The target is a bacterial Fur family ferric uptake transcriptional regulator.

Target sequence: MEQEVFKDMLRKKGLKVTNQRMLVLELMAERPGEHLTAEEIYDLARQSCPEIGLATIYRTVQVLVDLSVIDKVSFDDGFARYELGGFNRESGHHHHHAICSRCQKVFSFKGDLLDTLEQALLDTEGFMVTDHEVKLHGYCRECREKMEEDQDGK

Starting binder: GFDFLRGFNERQLEQFSQAFHEAQVARYEREVRARLRAEGRDPEKYLDSDDAYPDEFAAFNRFLDGFHRYVQRLIRELRAQ

Here is the predicted structure of the unmutated complex.
Amino acid sequence: MEQEVFKDMLRKKGLKVTNQRMLVLELMAERPGEHLTAEEIYDLARQSCPEIGLATIYRTVQVLVDLSVIDKVSFDDGFARYELGGFNRESGHHHHHAICSRCQKVFSFKGDLLDTLEQALLDTEGFMVTDHEVKLHGYCRECREKMEEDQDGK
Amino acid sequence: GFDFLRGFNERQLEQFSQAFHEAQVARYEREVRARLRAEGRDPEKYLDSDDAYPDEFAAFNRFLDGFHRYVQRLIRELRAQ
């Protein structure tokens, strides 16, 4: 899932392969599972490209989000973050997120079951789903186990 | 000015900075798209172009970079306390 994959994806979406677009994609690919803010991407990008501007970063991520090359994740903590999308998957599929209410750890997951639900709604109710977002709140394994230990120890 | 930011903690500064930059970029993009349409040019062709108006974009970049540096200075001052 390297440079040639990113170049092909950009070309298929009708975008020029530019240094700033590749830099952003490569930075995110080097940090799997991380959800970076635009300012974090900017600070990292400047290490390789000191002249890059912050507006260029925001504009770059906006274009990449609009074309579903990367995902924008909005958490309840007030920060918008970005991660690589599932560009190796069929167009239109989104990563979904589960957020631990205790430690705020974020897990990404694939939402294939929602496609089935959307078709069922169309078939049974005539409701055509054009978009969805799934964000789950709960407890990660570590926090859930700690909470169970605390209650048992009382 | 932005003097009110001196009362913010580090997390508040980061949150405000992100919201401010997003709002400014969104406004800039709306204005550029409207200007292109008024000139009879297709805004969608500039998805491949970094600068429909290069001098204006460069000035906009300098403005946002200046604000970013100001916020980072405030954060550094807080960390030094």
């Amino acid at each position: 899932m390297e440079q040639e994959v990113f170049k092909d994806m950009l070309r298929k979406k009708g975008l020029k392969v530019t240094n700033q677009r590749m830099l952003v994609l490569e930075l995110m690919a080097e940090r799997p599972g991380e959800h970076l803010t635009a300012e974090e991407i900017y600070d990292l990008a400047r290490q390789s490209c000191p002249e890059i501007g912050l507006a260029t970063i925001y504009r770059t991520v906006q274009v990449l989000v609009d074309l579903s090359v990367i995902d924008k994740v909005s958490f309840d903590d007030g920060f918008a973050r970005y991660e690589l999308g599932g560009f190796n998957r069929e167009s239109g599929h989104h990563h979904h997120h589960a957020i631990c209410s205790r430690c705020q750890k974020v897990f990404s997951f694939k939402g294939d079951l929602l496609d089935t639900l959307e078709q069922a709604l169309l078939d049974t109710e005539g409701f055509m789903v054009t978009d969805h977002e799934v964000k789950l709140h709960g407890y990660c394994r570590e926090c859930r186990e700690k909470m169970e230990e605390d209650q048992d120890g009382k | 000015g932005f003097d009110f930011l001196r009362g913010f903690n580090e997390r508040q500064l980061e949150q405000f900075s992100q919201a401010f930059h997003e709002a400014q970029v969104a406004r800039y993009e709306r204005e550029v798209r409207a200007r292109l349409r008024a000139e009879g040019r297709d805004p969608e062709k500039y998805l491949d172009s970094d600068d429909a108006y290069p001098d204006e974009f460069a000035a906009f970049n300098r403005f946002l970079d200046g604000f970013h540096r100001y916020v980072q200075r405030l954060i550094r001052e807080l960390r030094a306390q």

Every structure and binding outcome here is a computed prediction, with no laboratory measurement behind it.

## Variant 1: D48→E

D48, in a loop of the binder, formed a salt bridge with the target's R21. Lengthening it to glutamate left predicted binding about the same. E48 kept the bridge and also rested against the target's K16, so either acid could apparently reach the arginine. The starting design remained the parent, the best design so far and the one that received the next swap.

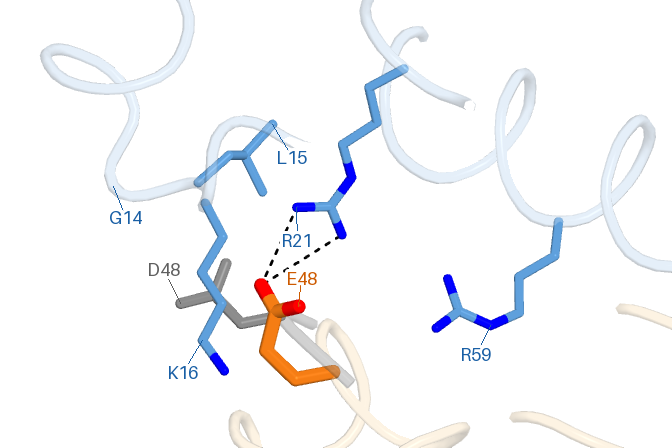
D48→E near the target's K16, R21 and R59, with the old side chain in gray, the new one in orange and target residues in blue. In every panel, a dashed line is a polar contact in that particular model; some don't hold up in repeat predictions, and the text doesn't count them.

## Variant 2: Q15→Y

On the binder's second helix, Q15 hydrogen-bonded to the backbone of the target's D77 and leaned on its F79. With tyrosine there, the design ranked level with the parent. Y15 gave up the hydrogen bond but stayed against F79, where contact between the rings may have made up the difference. The swap was not kept.

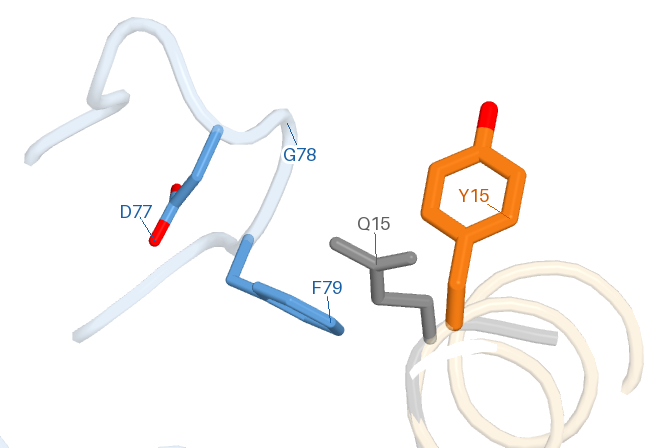
Q15→Y beside the target's D77, G78 and F79.

## Variant 3: F60→E

F60, on the binder's third helix, lay against the target's A55. The glutamate variant ranked lower and was dropped.

E60 still touched A55 and even gained a salt bridge with the target's R59. However, the binder's F57 lost touch with A55, and its N61 lost a hydrogen bond to the backbone of the target's L54. Putting a charge beside a small nonpolar side chain may have cost more than the bridge returned.

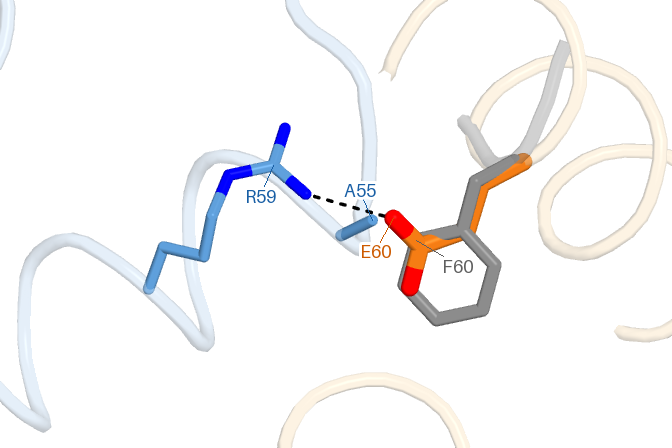
F60→E with the target's A55 and R59.

## Variant 4: N61→M + H68→R

Both positions lie on the binder's third helix. N61 hydrogen-bonded to the target's backbone from L54 to T56 and to the T56 side chain, while H68 sat against the target's E39, Y42 and L54.

Predicted binding was much weaker, and the variant was discarded. No reliable bound arrangement emerged. Methionine cannot reproduce the hydrogen bonding of an amide, and arginine is longer and more charged than histidine, so either swap could have been responsible.

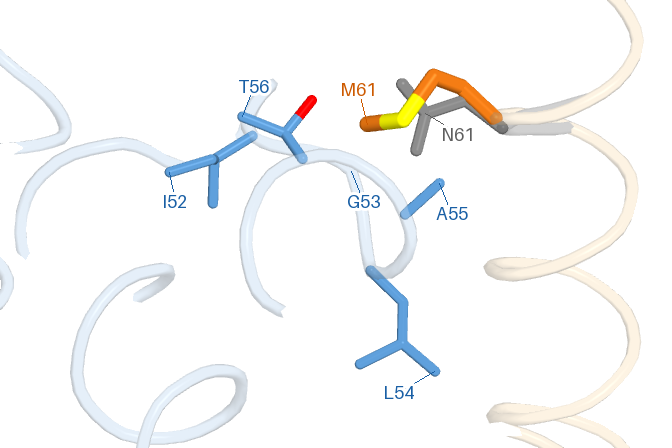
N61→M near the target's G53, L54, A55 and T56, with the variant overlaid on the parent's pose.

## Variant 5: R11→S + F57→N

The binder's R11, on the second helix, hydrogen-bonded to the backbone of the target's D77 and touched F79. Its F57, on the third, covered the target's A55 and R59. Shrinking both made little difference to the ranking, and the parent stayed.

S11 only grazed F79, and N57 only grazed R59. Meanwhile the binder's Q18 found the backbone of the target's G78, and its V25 reached R59. Neighboring residues may have compensated for the losses.

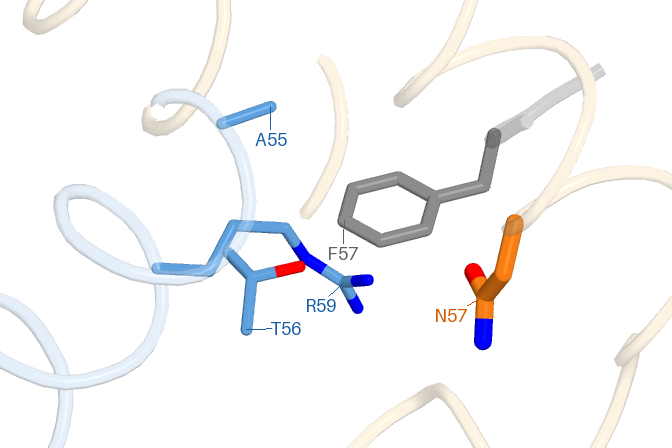
F57→N next to the target's A55, T56 and R59.

## Variant 6: E29→D + F60→H

E29, on the binder's second helix, formed a salt bridge with the target's R59, and F60 rested on the target's A55. The pair of swaps had no clear effect on predicted binding and was not carried forward.

The shorter D29 hardly reached R59, and H60 had no lasting contact with the target. Neither original contact seemed essential in this parent. It may have mattered that the swaps preserved a negative charge at 29 and a flat ring at 60.

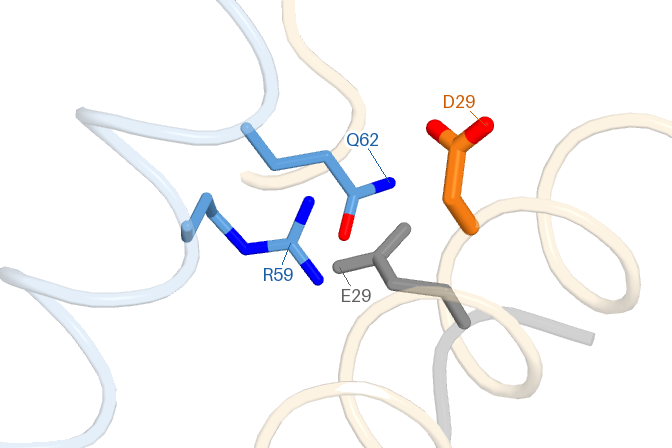
E29→D near the target's R59 and Q62.

## Variant 7: D51→S + F60→Y

The binder's loop residue D51 had no regular partner on the target, while F60 touched the target's A55. This variant ranked below the parent and was set aside.

S51 brushed the target's K16, and Y60 stayed on A55. As in variant 3, the binder's F57 came off A55 and its N61 lost the bond to the target's L54 backbone. The added hydroxyl may have shifted the helix, or the lost charge at 51 may have mattered. The two cannot be separated here.

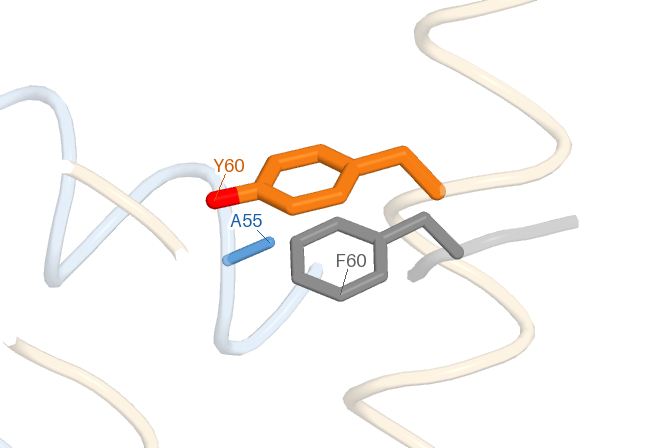
F60→Y against the target's A55.

## Variant 8: D65→W

D65, on the binder's third helix, accepted a hydrogen bond from the backbone of the target's L54. Tryptophan sent the design far down the ranking, and the parent was retained.

The complex had no dependable pose from which to read new contacts. A small acid is well suited to an exposed backbone NH near the start of a helix. A bulky indole cannot accept that bond and probably crowded the site as well.

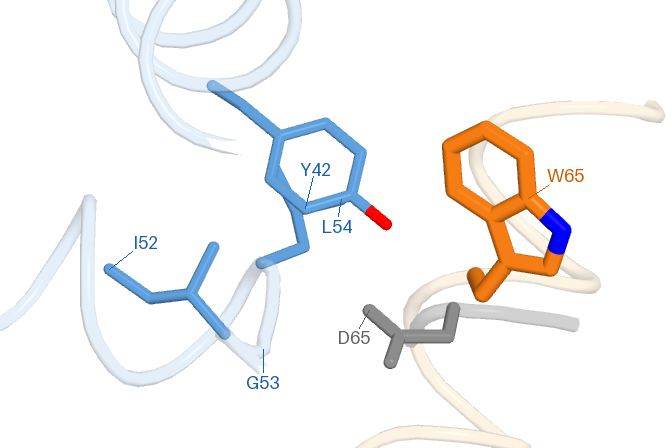
D65→W near the target's Y42, I52, G53 and L54.

## Variant 9: L47→A

In the binder's loop, L47 made nonpolar contact with the target's L15 and V63. Trimming it to alanine left the ranking essentially unchanged. A47 only skimmed the target's R59 and V63, which suggests that the leucine side chain had contributed little. The starting design was still the parent.

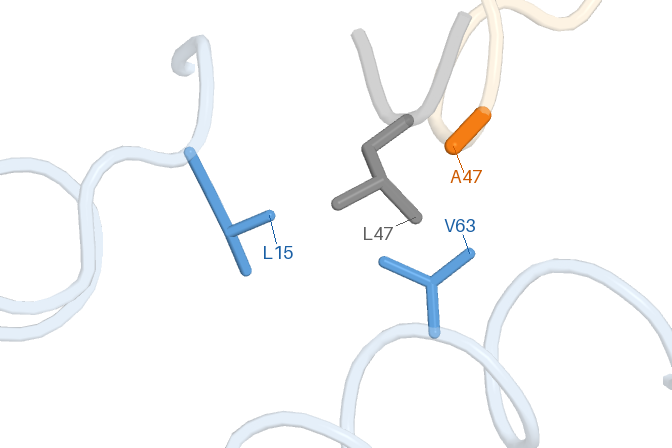
L47→A beside the target's L15 and V63.

## Variant 10: H21→K + D48→Y

On the binder's second helix, H21 hydrogen-bonded to the target's E39 and touched L54 and Y58. The binder's D48 was paired with the target's R21. Predicted binding was stronger with both swaps, and this variant became the parent.

K21 formed a salt bridge with E39 while its carbon chain lay along L54 and Y58. Y48 gave up the bridge to R21 and settled on the target's V63. Elsewhere, the binder's L64 reached L54, and its E29 lost hold of R59. Lysine plausibly suits an acid flanked by nonpolar groups, and tyrosine a nonpolar patch, but neither swap was tested alone.

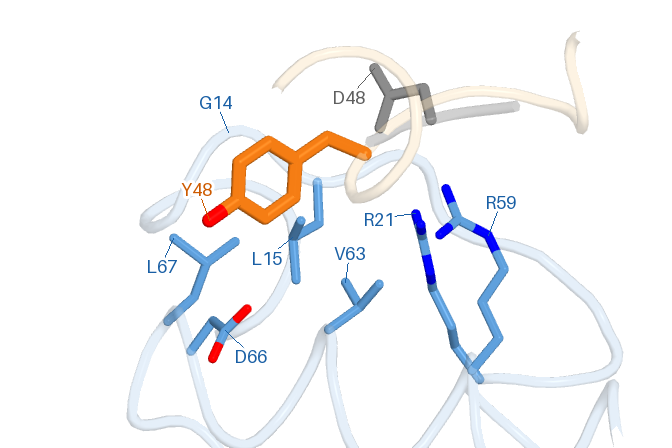
D48→Y among the target's L15, R21, R59, V63, D66 and L67.

## Variant 11: Y70→R

Y70 sat on the binder's third helix without any persistent target contact. Arginine there ranked about even with the new parent and was not adopted. R70 did not engage the target either, which probably explains why such a different side chain mattered so little.

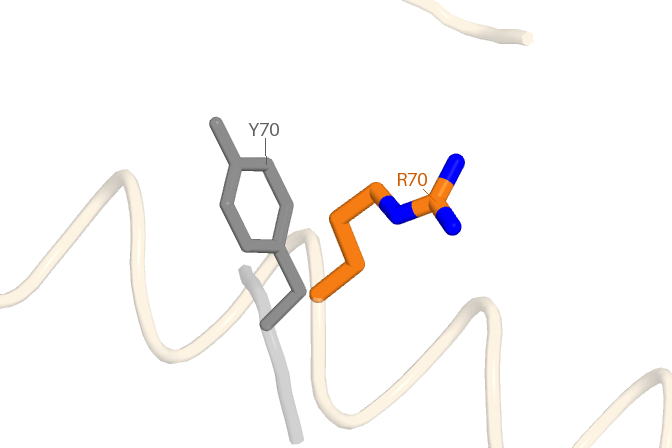
Y70→R, with no target residue close enough to be drawn.

## Variant 12: L64→F

L64, also on the binder's third helix, rested on the target's L54 and A55. The phenylalanine variant ranked higher and took over as parent, carrying K21 and Y48 with it.

F64 kept those contacts and extended to the target's Y58. The larger ring probably filled this hydrophobic patch more completely. Along the second helix, the binder's E14 gained contact with the target's F79, Q18 a hydrogen bond to the A80 backbone and E22 a salt bridge with K72. The binder's N61 loosened its hold on the target's G53 and L54.

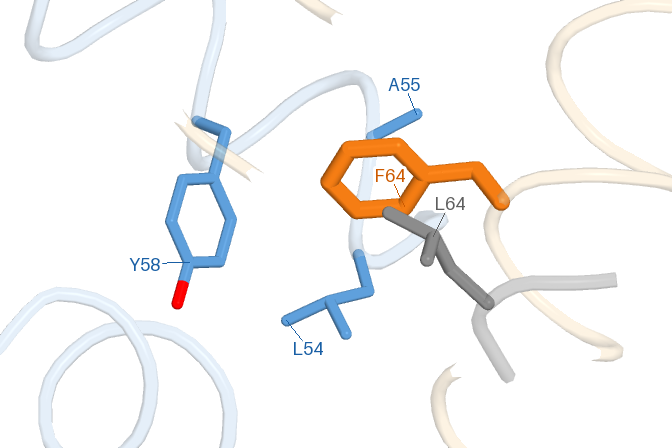
L64→F with the target's L54, A55 and Y58.

## Variant 13: E14→L + E29→K

In this parent, the binder's E14 lay against the target's F79, and E29 was again bridged to the target's R59. Swapping both made predicted binding much weaker, so neither change was kept.

L14 stayed on F79, while K29 paired with the target's D66 instead of R59. In the binder's loop, Y48 lost its packing and backbone hydrogen bond with R59. The new salt bridge may have been a poor trade for the network around that arginine, although this variant alone could not assign the loss to one swap.

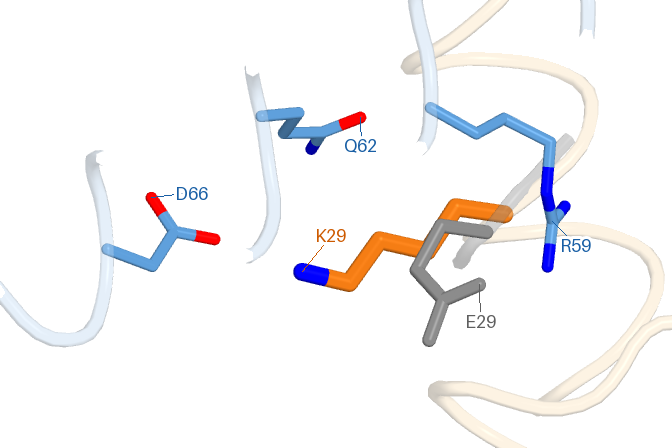
E29→K near the target's R59, Q62 and D66.

## Variant 14: E14→L + D55→E

The binder's E14 touched the target's F79, and D55, on the binder's third helix, made no steady contact. The ranking barely moved, and the parent was unchanged.

L14 rested on F79 much as glutamate had, and E55 stayed clear of the target. Leucine thus appeared acceptable at 14, though its greater hydrophobicity brought no evident gain.

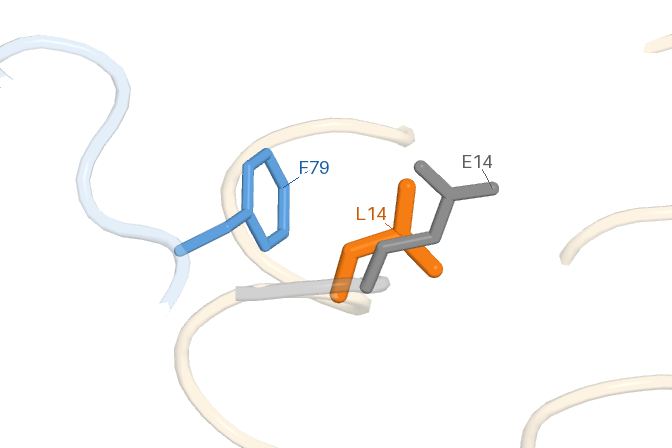
E14→L beside the target's F79.

## Variant 15: E14→F + F60→K

Before these swaps, the binder's E14 leaned on the target's F79 and its F60 on the target's A55. The variant ranked far lower and went no further.

F14 maintained contact with F79, but K60 scarcely touched A55. The binder's Y28 and Y48 both came away from the target's R59. A lysine near that arginine could have unsettled the region, though an effect of the larger ring at 14 cannot be excluded.

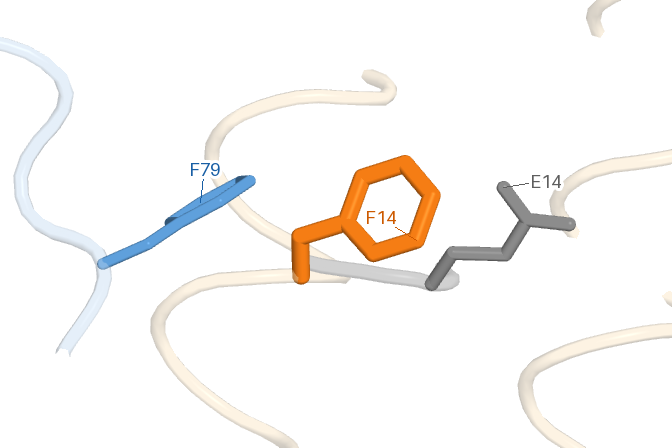
E14→F against the target's F79.

## Variant 16: E29→K

This time the binder's E29, salt-bridged to the target's R59, was changed alone. Predicted binding was far weaker, and the parent stood.

K29 made only glancing contact with the target's D66. The binder's loop lost backbone hydrogen bonds from L47 to the target's R21 and from Y48 to R59. The charge reversal was therefore enough to produce a drop like that of variant 13. Since variants 6 and 10 managed without the bridge, the likelier problem was a positive charge disturbing R59 and the loop around it.

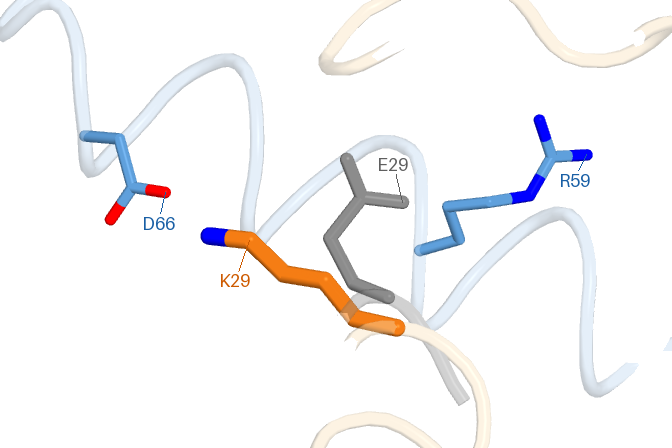
E29→K with the target's R59 and D66.

## Variant 17: F8→M + E29→K

F8, in a loop near the binder's N-terminus, had no consistent target contact, while E29 paired with the target's R59. The combination ranked lower than the parent and was not retained.

M8 stayed off the target. K29 sat close to R59, positive beside positive, which fits the idea of repulsion. The binder's Y28 left R59, and L47 and Y48 traded backbone hydrogen-bond partners. The contacts do not settle why the drop was smaller than with E29→K alone.

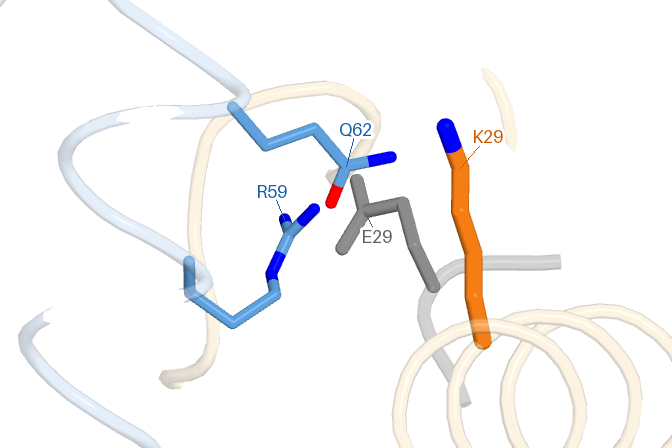
E29→K beside the target's R59 and Q62.

## Variant 18: P43→V

P43 lay in the binder's long loop with no stable target contact. With valine in its place, predicted binding was weaker, and the parent was kept.

V43 did not engage the target either, so contacts offer no explanation. Proline restricts the backbone, and it may have helped shape the loop that presents the binder's L47 and Y48.

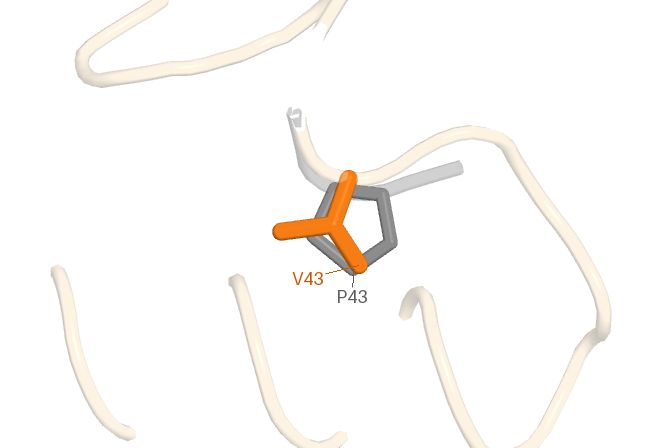
P43→V, with no target residue near enough to appear.

## Variant 19: E14→L + F60→A

The binder's E14 and F60 touched the target's F79 and A55, respectively. Replacing both put the design far below the parent.

L14 remained on F79, but A60 no longer held any contact. The binder's loop also let go in places: L47 from the target's R21, Y48 from R59 and D50 from T56. Leucine at 14 had been tolerated in variant 14, which hints that the ring at 60 helped support this region, but F60→A was never tested alone.

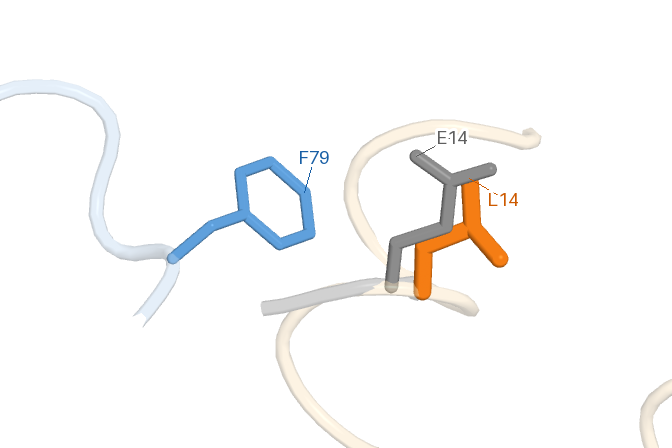
E14→L next to the target's F79.

## The resulting binder

The best design overall was variant 12, which differed from the start by H21→K + D48→Y + L64→F. It ranked far higher than the starting design, and its interface was predicted with confidence.

Final binder: GFDFLRGFNERQLEQFSQAFKEAQVARYEREVRARLRAEGRDPEKYLYSDDAYPDEFAAFNRFFDGFHRYVQRLIRELRAQ

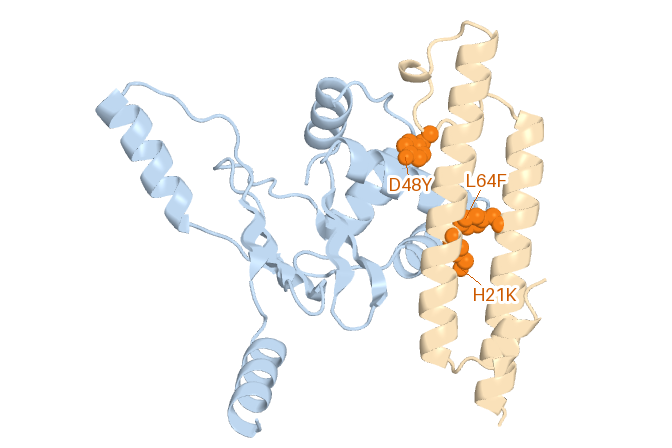
The whole final complex, with the target in pale blue, the binder in pale orange and the side chains that differ from the start as orange spheres.

## What this target wants

The predictions favor hydrophobic cover over the target's L54, A55 and Y58. Phenylalanine at binder position 64 was the one swap that raised the ranking by itself, and it worked alongside the binder's V25, F57, F60 and H68. Phenylalanine also looks safest at 60. Only the variant with histidine there held level, while those with glutamate, tyrosine, lysine or alanine ranked lower, most of them carrying a second swap.

Around the target's R59, the models favor acids and aromatic rings. The final binder supplied salt bridges from E29 and D50, packing from Y28, Y48 and F57, and hydrogen bonds from the backbone of Y48 and S49. Y48 also covered the target's Q62 and V63 and hydrogen-bonded to D66. It was favored together with the binder's K21, which paired with the target's E39. Nearby, the binder's E22 met the target's K72 and Y82.

The target's D77 to A80 stretch offered backbone hydrogen bonds to the binder's R11, Q15 and Q18. This edge tolerated some substitution, but added hydrophobic bulk against the target's F79 brought no predicted gain.

The predictions argue against a positive charge at binder position 29, a bulky ring in place of D65, and replacing N61 and H68 together with methionine and arginine. They also favor keeping the binder's P43, even though it made no steady contact with the target.